Mutating a minibinder against a NO VEIN C-terminal domain-containing protein

The target was Protein NO VEIN C-terminal domain-containing protein, possibly a single domain of it: MAEQYFIDNYNKIDIFKGGDIEDARLFGDGYDFQVSLTQNIYLAEVKGIQENSGLFRLTNNEYNKAIEYKNDYIVTLVLNLKSKPRFLTIDNPIKNLIFEKRVYKQKETTEYHLKSKIS

The starting design was a helical minibinder of 65 residues: DYYEELVRFYWRFWERNRGISVSWELNIELYRILGSSEASEETREMARELLRELKSYRRYVAERA

This is the structural model for those sequences.
Amino acid sequence: MAEQYFIDNYNKIDIFKGGDIEDARLFGDGYDFQVSLTQNIYLAEVKGIQENSGLFRLTNNEYNKAIEYKNDYIVTLVLNLKSKPRFLTIDNPIKNLIFEKRVYKQKETTEYHLKSKIS
Amino acid sequence: DYYEELVRFYWRFWERNRGISVSWELNIELYRILGSSEASEETREMARELLRELKSYRRYVAERA
Repeated sequence: MAEQYFIDNYNKIDIFKGGDIEDARLFGDGYDFQVSLTQNIYLAEVKGIQENSGLFRLTNNEYNKAIEYKNDYIVTLVLNLKSKPRFLTIDNPIKNLIFEKRVYKQKETTEYHLKSKIS
Repeated sequence: DYYEELVRFYWRFWERNRGISVSWELNIELYRILGSSEASEETREMARELLRELKSYRRYVAERA
């Protein structure tokens, strides 16, 4: 739902405008889409938020990809999914947001949860 | 030059290691070359040629799924 909204509307986002989108969701390596422009490429991770504000998480793979690609890794939020959706983008989320690391030892998984609501 | 050697390396790597995951990772690395102020236009065109090959491969695999 959020991903389809992104596919249909990504050209409305200044940093993605004019770019060529490729769906990498089946690849499963820490992001949803590659958006290529003339001389650069972005890794876009799309997160849906039903209301006007909320929290989201990154998996370990998503977090590690964000560490590696910094300003080229773009968290793209789709807020107000039920009504009038809007975009909020954060490049280099590791630098620009604060996450709480959560380790799930029984399942050997790690996630990174945003500490403060974003809107 | 360094960037020409790098693109030639990526071509050989691709020829020996074809696969979906490799195609996505090389896509990213090749765009880093395109964004370099030091890469020659000839090298950039070599990189674009490989990018087209990678995209063709991804399309071919998707049609088989």

The site on the target centred on strands bearing Asp20, Glu22, Asp23, Gln34, Ser36, Ile41 and Leu43. One loop contributed Ala24, Phe27 and Asp29, another ran from Leu37 to Asn40, and a helix supplied Lys65, Glu68 and Tyr69. The binder laid its second helix across this surface, while Lys55 and Arg58 reached from its third helix to the target's Asp20 and Glu22.

All structures and binding outcomes here were computed, and none was measured in an experiment. Each step made one mutation in the running best, the most favoured design up to that point, and was compared with it.

With E25Q introduced in the first step, the predicted affinity fell. Glu25, on the binder's second helix, had formed a salt bridge with target Lys65 while lying near the like charge of target Asp29. Glutamine has a similar size but no charge, so it would remove both the attraction and the repulsion. The attraction may have mattered more, but the variant could not be placed reliably on the target, leaving the cause uncertain. The starting design was kept.

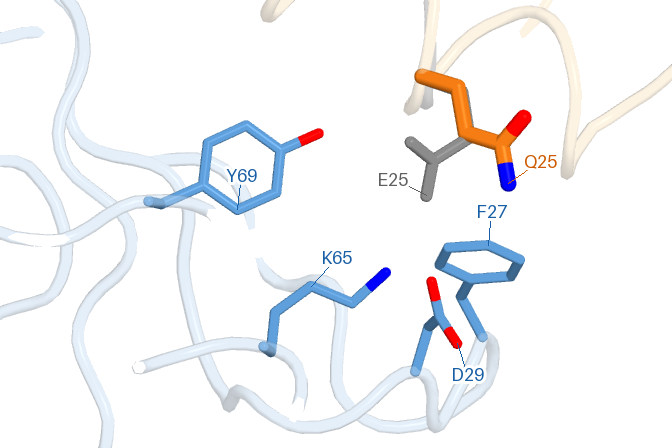
E25Q is shown with the old side chain in gray, the new one in orange, and target Phe27, Asp29, Lys65 and Tyr69 in blue. Each close-up shows one of several predicted models, with close polar atoms joined by dashes; a bond that most other predictions lack is treated as absent in the text.

After W24F, the binder showed a large gain in predicted affinity over the running best. Trp24, on the second helix, had rested against target Glu22, Asp23, Ala24, Phe27 and Gln34, with a backbone hydrogen bond to Gln34. Phenylalanine kept all of this except the contact with Asp23. Elsewhere, binder Ile20 replaced Ser21 in packing against target Phe27, binder Tyr31 gained a hydrogen bond to the backbone of target Leu37, and binder Lys55 stopped leaning on target Glu22. The smaller ring probably fitted this patch better and let the helix settle differently. W24F was carried forward.

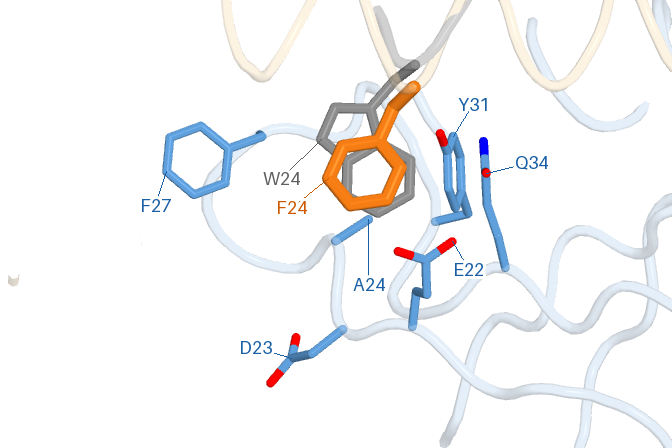
W24F is shown with target Glu22, Asp23, Ala24, Phe27 and Gln34.

R58D came out far behind the running best in predicted binding. Arg58, on the third helix, had made a salt bridge with target Glu22, and the variant had no dependable bound arrangement. Aspartate put a short, negative side chain opposite an acidic strand, which likely turned attraction into repulsion. Arg58 stayed.

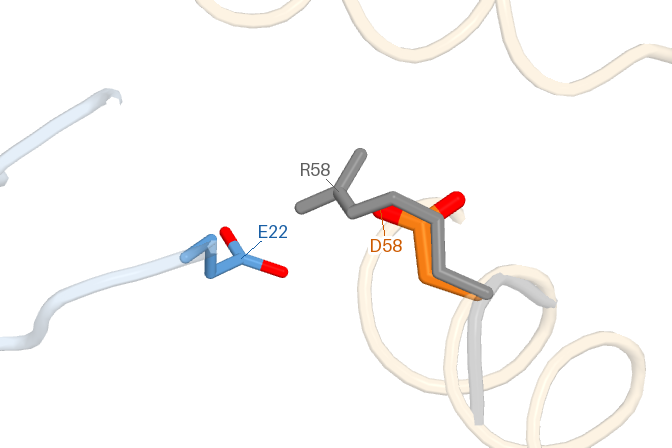
R58D, laid onto the earlier design's pose, is shown with target Glu22.

The predicted binding outlook for S21K was neutral. In the running best, Ser21 on the second helix formed a hydrogen bond with the backbone of target Phe27. Lysine only grazed target Phe27 and Asp29, and the salt bridge from binder Glu25 to target Lys65 disappeared. A positive charge near Asp29 may have offset these losses. The mutation was not kept.

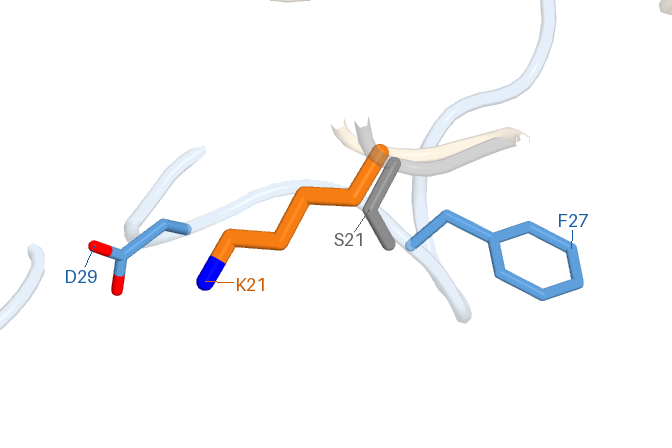
S21K is shown beside target Phe27 and Asp29.

With I20M introduced, the computed affinity rose. Both side chains, early in the second helix, lay against target Phe27, and binder Tyr31 lost its hydrogen bond to target Leu37, so the contacts alone did not explain the gain. Methionine is unbranched and flexible, and may have moulded to the aromatic ring more easily; it also tends to suit helices. The running best now carried W24F+I20M.

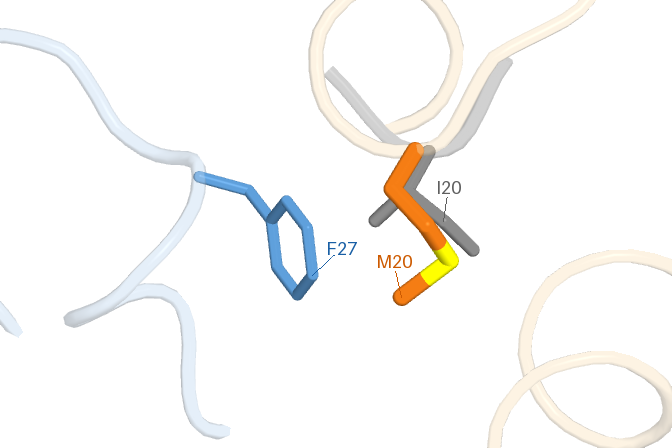
I20M is shown beside target Phe27.

After Y57F, predicted affinity was on a par with the running best. This third-helix position had no lasting contact with the target before or after, so removing the hydroxyl presumably cost the interface little. Binder Tyr31 regained its hydrogen bond to the backbone of target Leu37 without evident benefit. Tyr57 was retained.

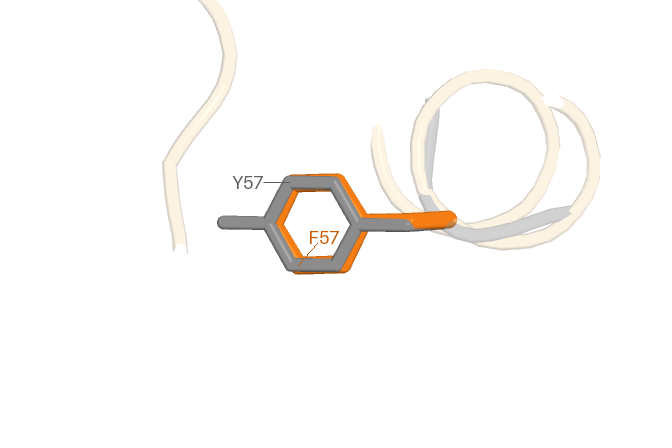
Y57F is shown with no target residue close enough to be drawn.

S21K, tried again now that Met20 was present, came out level with the running best in the prediction. Once more, serine's hydrogen bond to the backbone of target Phe27 gave way to glancing contacts with that residue and target Asp29, and binder Glu25 lost its salt bridge. The neighbouring methionine apparently did not alter this trade, and Ser21 stayed.

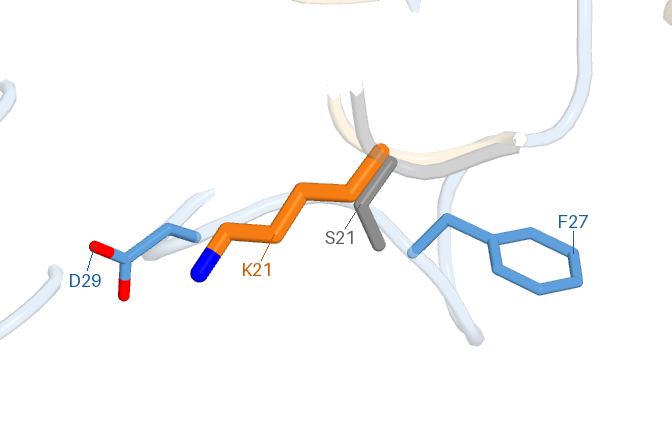
S21K is shown with target Phe27 and Asp29.

For I28L, the predicted binding outlook was strongly negative. Ile28, in the middle of the second helix, had nestled against target Leu43 and Tyr69. Leucine kept both and also reached target Gln34 and Ile41, while binder Asn27 lost its own packing against Ile41. The two isomers branch at different carbons, so leucine's shape may have intruded on its neighbour's space. Touching more residues did not amount to a better fit, and Ile28 was kept.

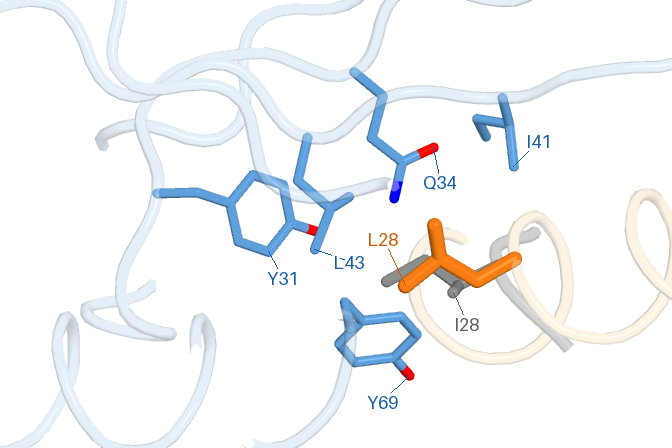
I28L is shown among target Gln34, Ile41, Leu43 and Tyr69.

With S37P introduced, the modelled affinity held steady. The position lay in a binder loop, where neither serine nor proline engaged the target consistently. Proline restricts the backbone, but any stiffening seemed to matter little to the interface. The running best was unchanged.

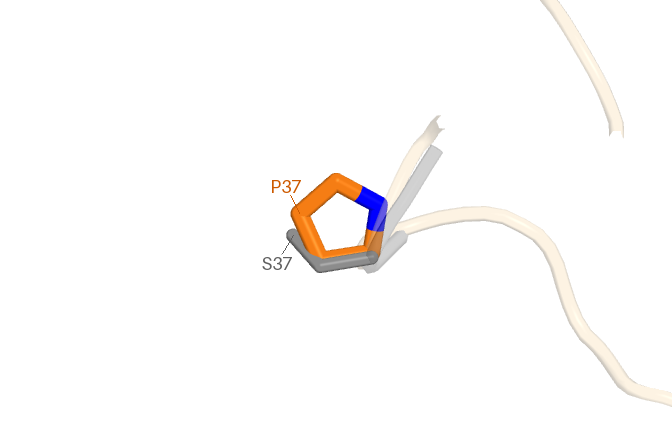
S37P is shown with no target residue near enough to appear.

After S21L, the binder showed a loss in predicted affinity. Leucine could not replace the serine side chain's hydrogen bond to the backbone of target Phe27 and merely brushed that residue, while binder Asn27 came away from target Ile41. Unlike lysine, leucine offered no charge to attract target Asp29, which may be why this loss went uncompensated. Ser21 remained.

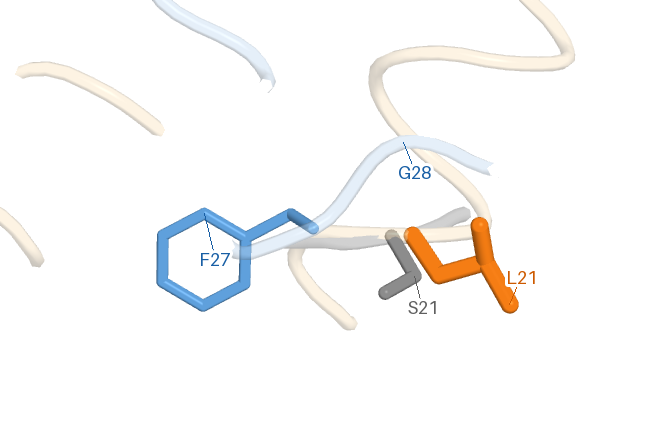
S21L is shown beside target Phe27 and Gly28.

E29R was predicted to bind about as well as the running best. Glu29, on the second helix, had only skimmed target Tyr69, and arginine found no stable partner. Reversing a charge was probably tolerated here because the side chain was at the margin of the interface. The mutation was set aside.

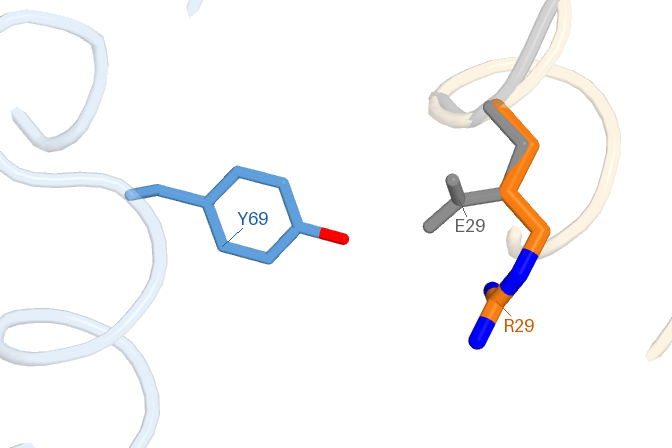
E29R is shown with target Tyr69.

The computed binding outlook for Y31G was sharply negative. Binder Tyr31, on the second helix, had covered target Ser36, Gln39, Asn40 and Ile41, and with glycine no trustworthy binding position emerged. Removing the side chain presumably emptied this patch, and glycine's flexibility may also have weakened the helix. The tyrosine was kept.

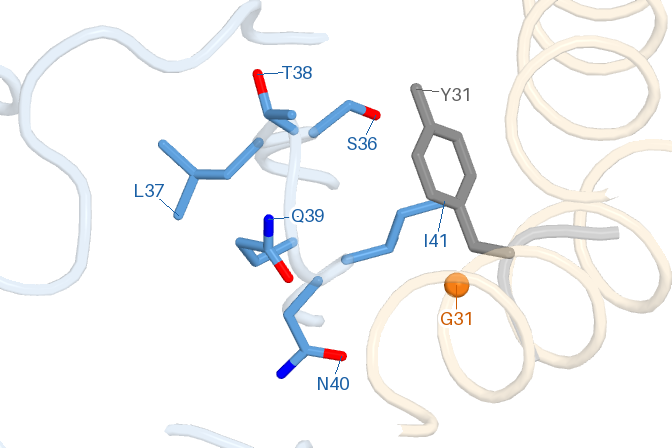
Y31G is shown with the target stretch from Ser36 to Ile41.

With F24I introduced, the predicted affinity fell steeply. The backbone hydrogen bond to target Gln34 survived, but the packing against target Glu22, Ala24, Phe27 and Gln34 was gone, as was that of binder Asn27 against target Ile41. Being hydrophobic was apparently not enough, since isoleucine lacks the reach and flat face of a phenyl ring. Phe24 stayed.

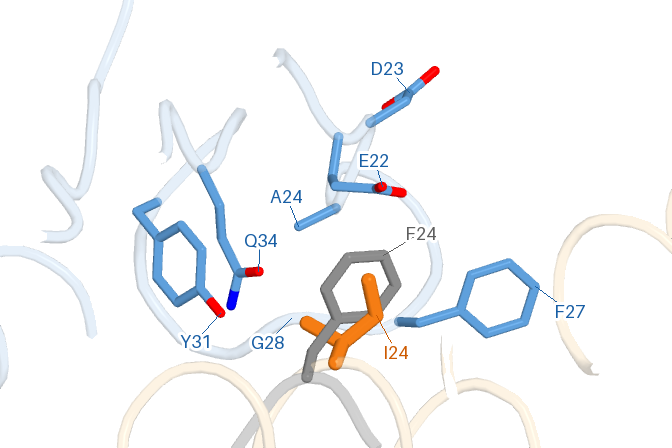
F24I is shown among target Glu22, Ala24, Phe27 and Gln34.

After L34I, the binder lost computed affinity relative to the running best. Leu34, near the end of the second helix, had made only faint contact with target Thr38 and Gln39, whereas isoleucine packed against Gln39. That closer contact did not explain the loss, though branching next to the backbone may have suited the helix less well. Leu34 was retained.

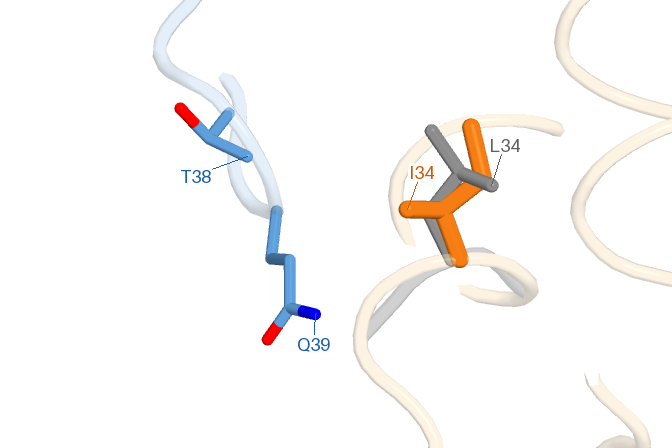
L34I is shown beside target Thr38 and Gln39.

Y31N came out far behind the running best in modelled binding. Asparagine held on to target Ile41 but lost tyrosine's contacts with target Ser36, Gln39 and Asn40. Binder Ile28 picked up target Gln34, while binder Asn27 lost target Ile41. As with glycine, the likely trouble was a residue too small to span the patch. The mutation was discarded.

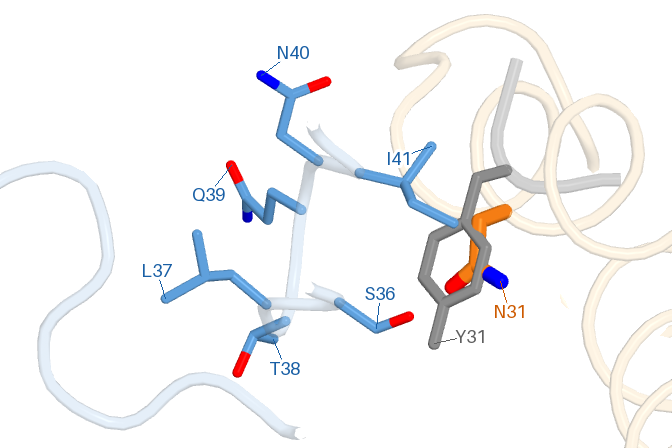
Y31N is shown with target residues Ser36 through Ile41.

For R32Y, the predicted binding outlook was essentially unchanged. Arg32, on the second helix, had lain against target Tyr69. Tyrosine did the same and added a hydrogen bond to target Asp72, but binder Asn27 no longer packed against target Ile41. The gain and loss may have cancelled, or both may have been minor. Arg32 stayed.

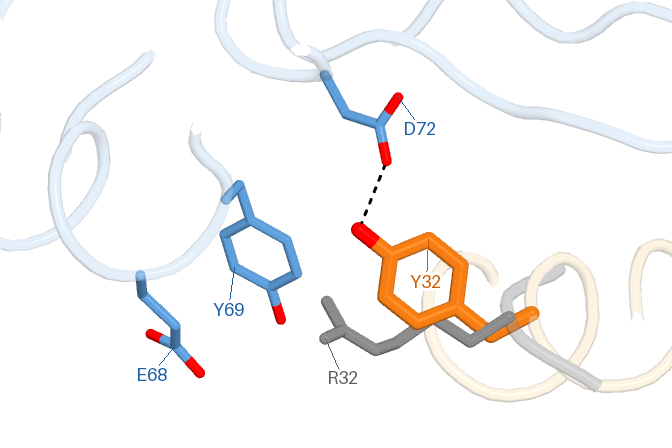
R32Y is shown with target Glu68, Tyr69 and Asp72.

With F24S introduced, the modelled affinity dropped heavily, and the binder's placement on the target became uncertain. Small, polar serine presumably could not fill the space the ring had occupied against target Glu22, Ala24, Phe27 and Gln34. Together with tryptophan and isoleucine, it suggested that this position needed an aromatic ring of moderate size. Phe24 was kept.

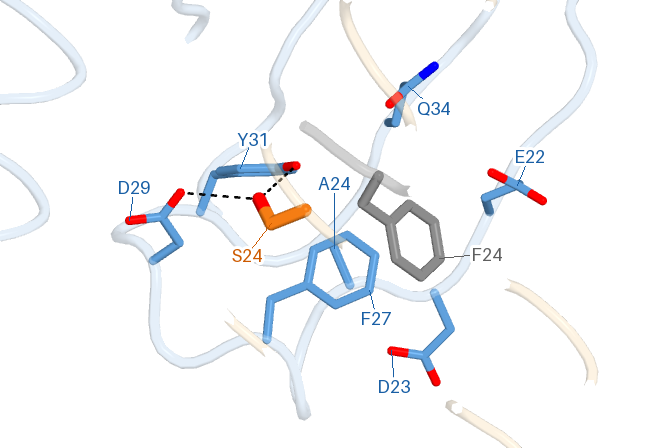
F24S is shown with target Glu22, Ala24, Phe27 and Gln34.

After Y31W, the binder showed lower predicted affinity than the running best. Tryptophan kept target Ser36 and Ile41 but exchanged Gln39 and Asn40 for Leu37 and Thr38, and binder Asn27 again lost target Ile41. The penalty was smaller than with glycine or asparagine, suggesting that a large ring preserved some useful packing while tyrosine matched the loop better. The mutation was not adopted.

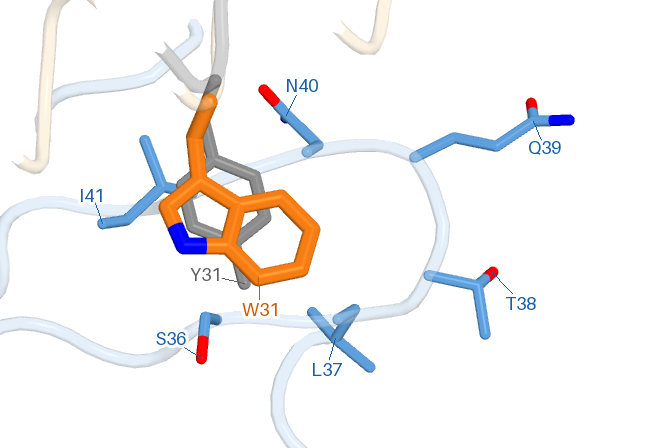
Y31W is shown alongside target residues Ser36 through Ile41.

The best design overall carried W24F+I20M and was predicted to bind far better than the start, with a confidently modelled interface: DYYEELVRFYWRFWERNRGMSVSFELNIELYRILGSSEASEETREMARELLRELKSYRRYVAERA

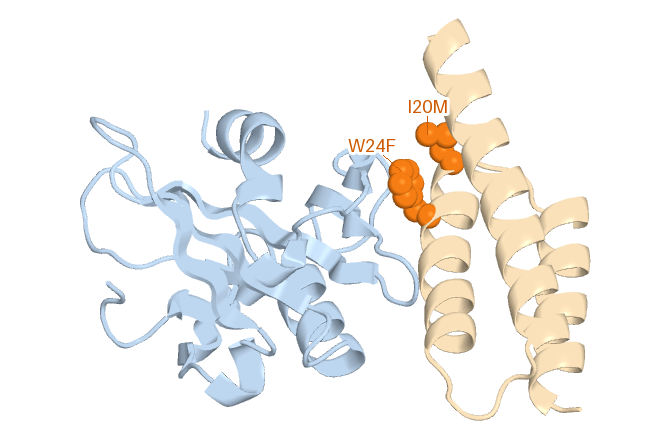
The whole final complex is shown with the target in pale blue, the binder in pale orange, and the side chains changed by W24F+I20M as orange spheres.

For this target, the predictions favoured a helix presenting closely fitted hydrophobic side chains at binder positions 24, 28 and 31. Position 24 did best with phenylalanine against target Glu22, Ala24, Phe27 and Gln34. Position 28 preferred isoleucine against target Leu43 and Tyr69, and position 31 preferred tyrosine across target Ser36, Gln39, Asn40 and Ile41. Methionine at position 20, against target Phe27, brought a further predicted gain.

Around that core, the favoured design paired binder Arg58 with target Glu22 and binder Glu25 with target Lys65, while binder Ser21 hydrogen-bonded to the target backbone. It also kept binder Lys55 with target Asp20 and binder Asn27 with target Gln34 and Ile41, although neither position was mutated. Binder positions 29, 32, 37 and 57 tolerated the substitutions tried, as position 21 tolerated lysine, but none offered a gain. The predictions argued against small or non-aromatic residues at 24 and 31, the bulkier tryptophan at either, leucine at 21 or 28, isoleucine at 34, neutral glutamine at 25, and a negative charge at 58 facing the target's acidic strand.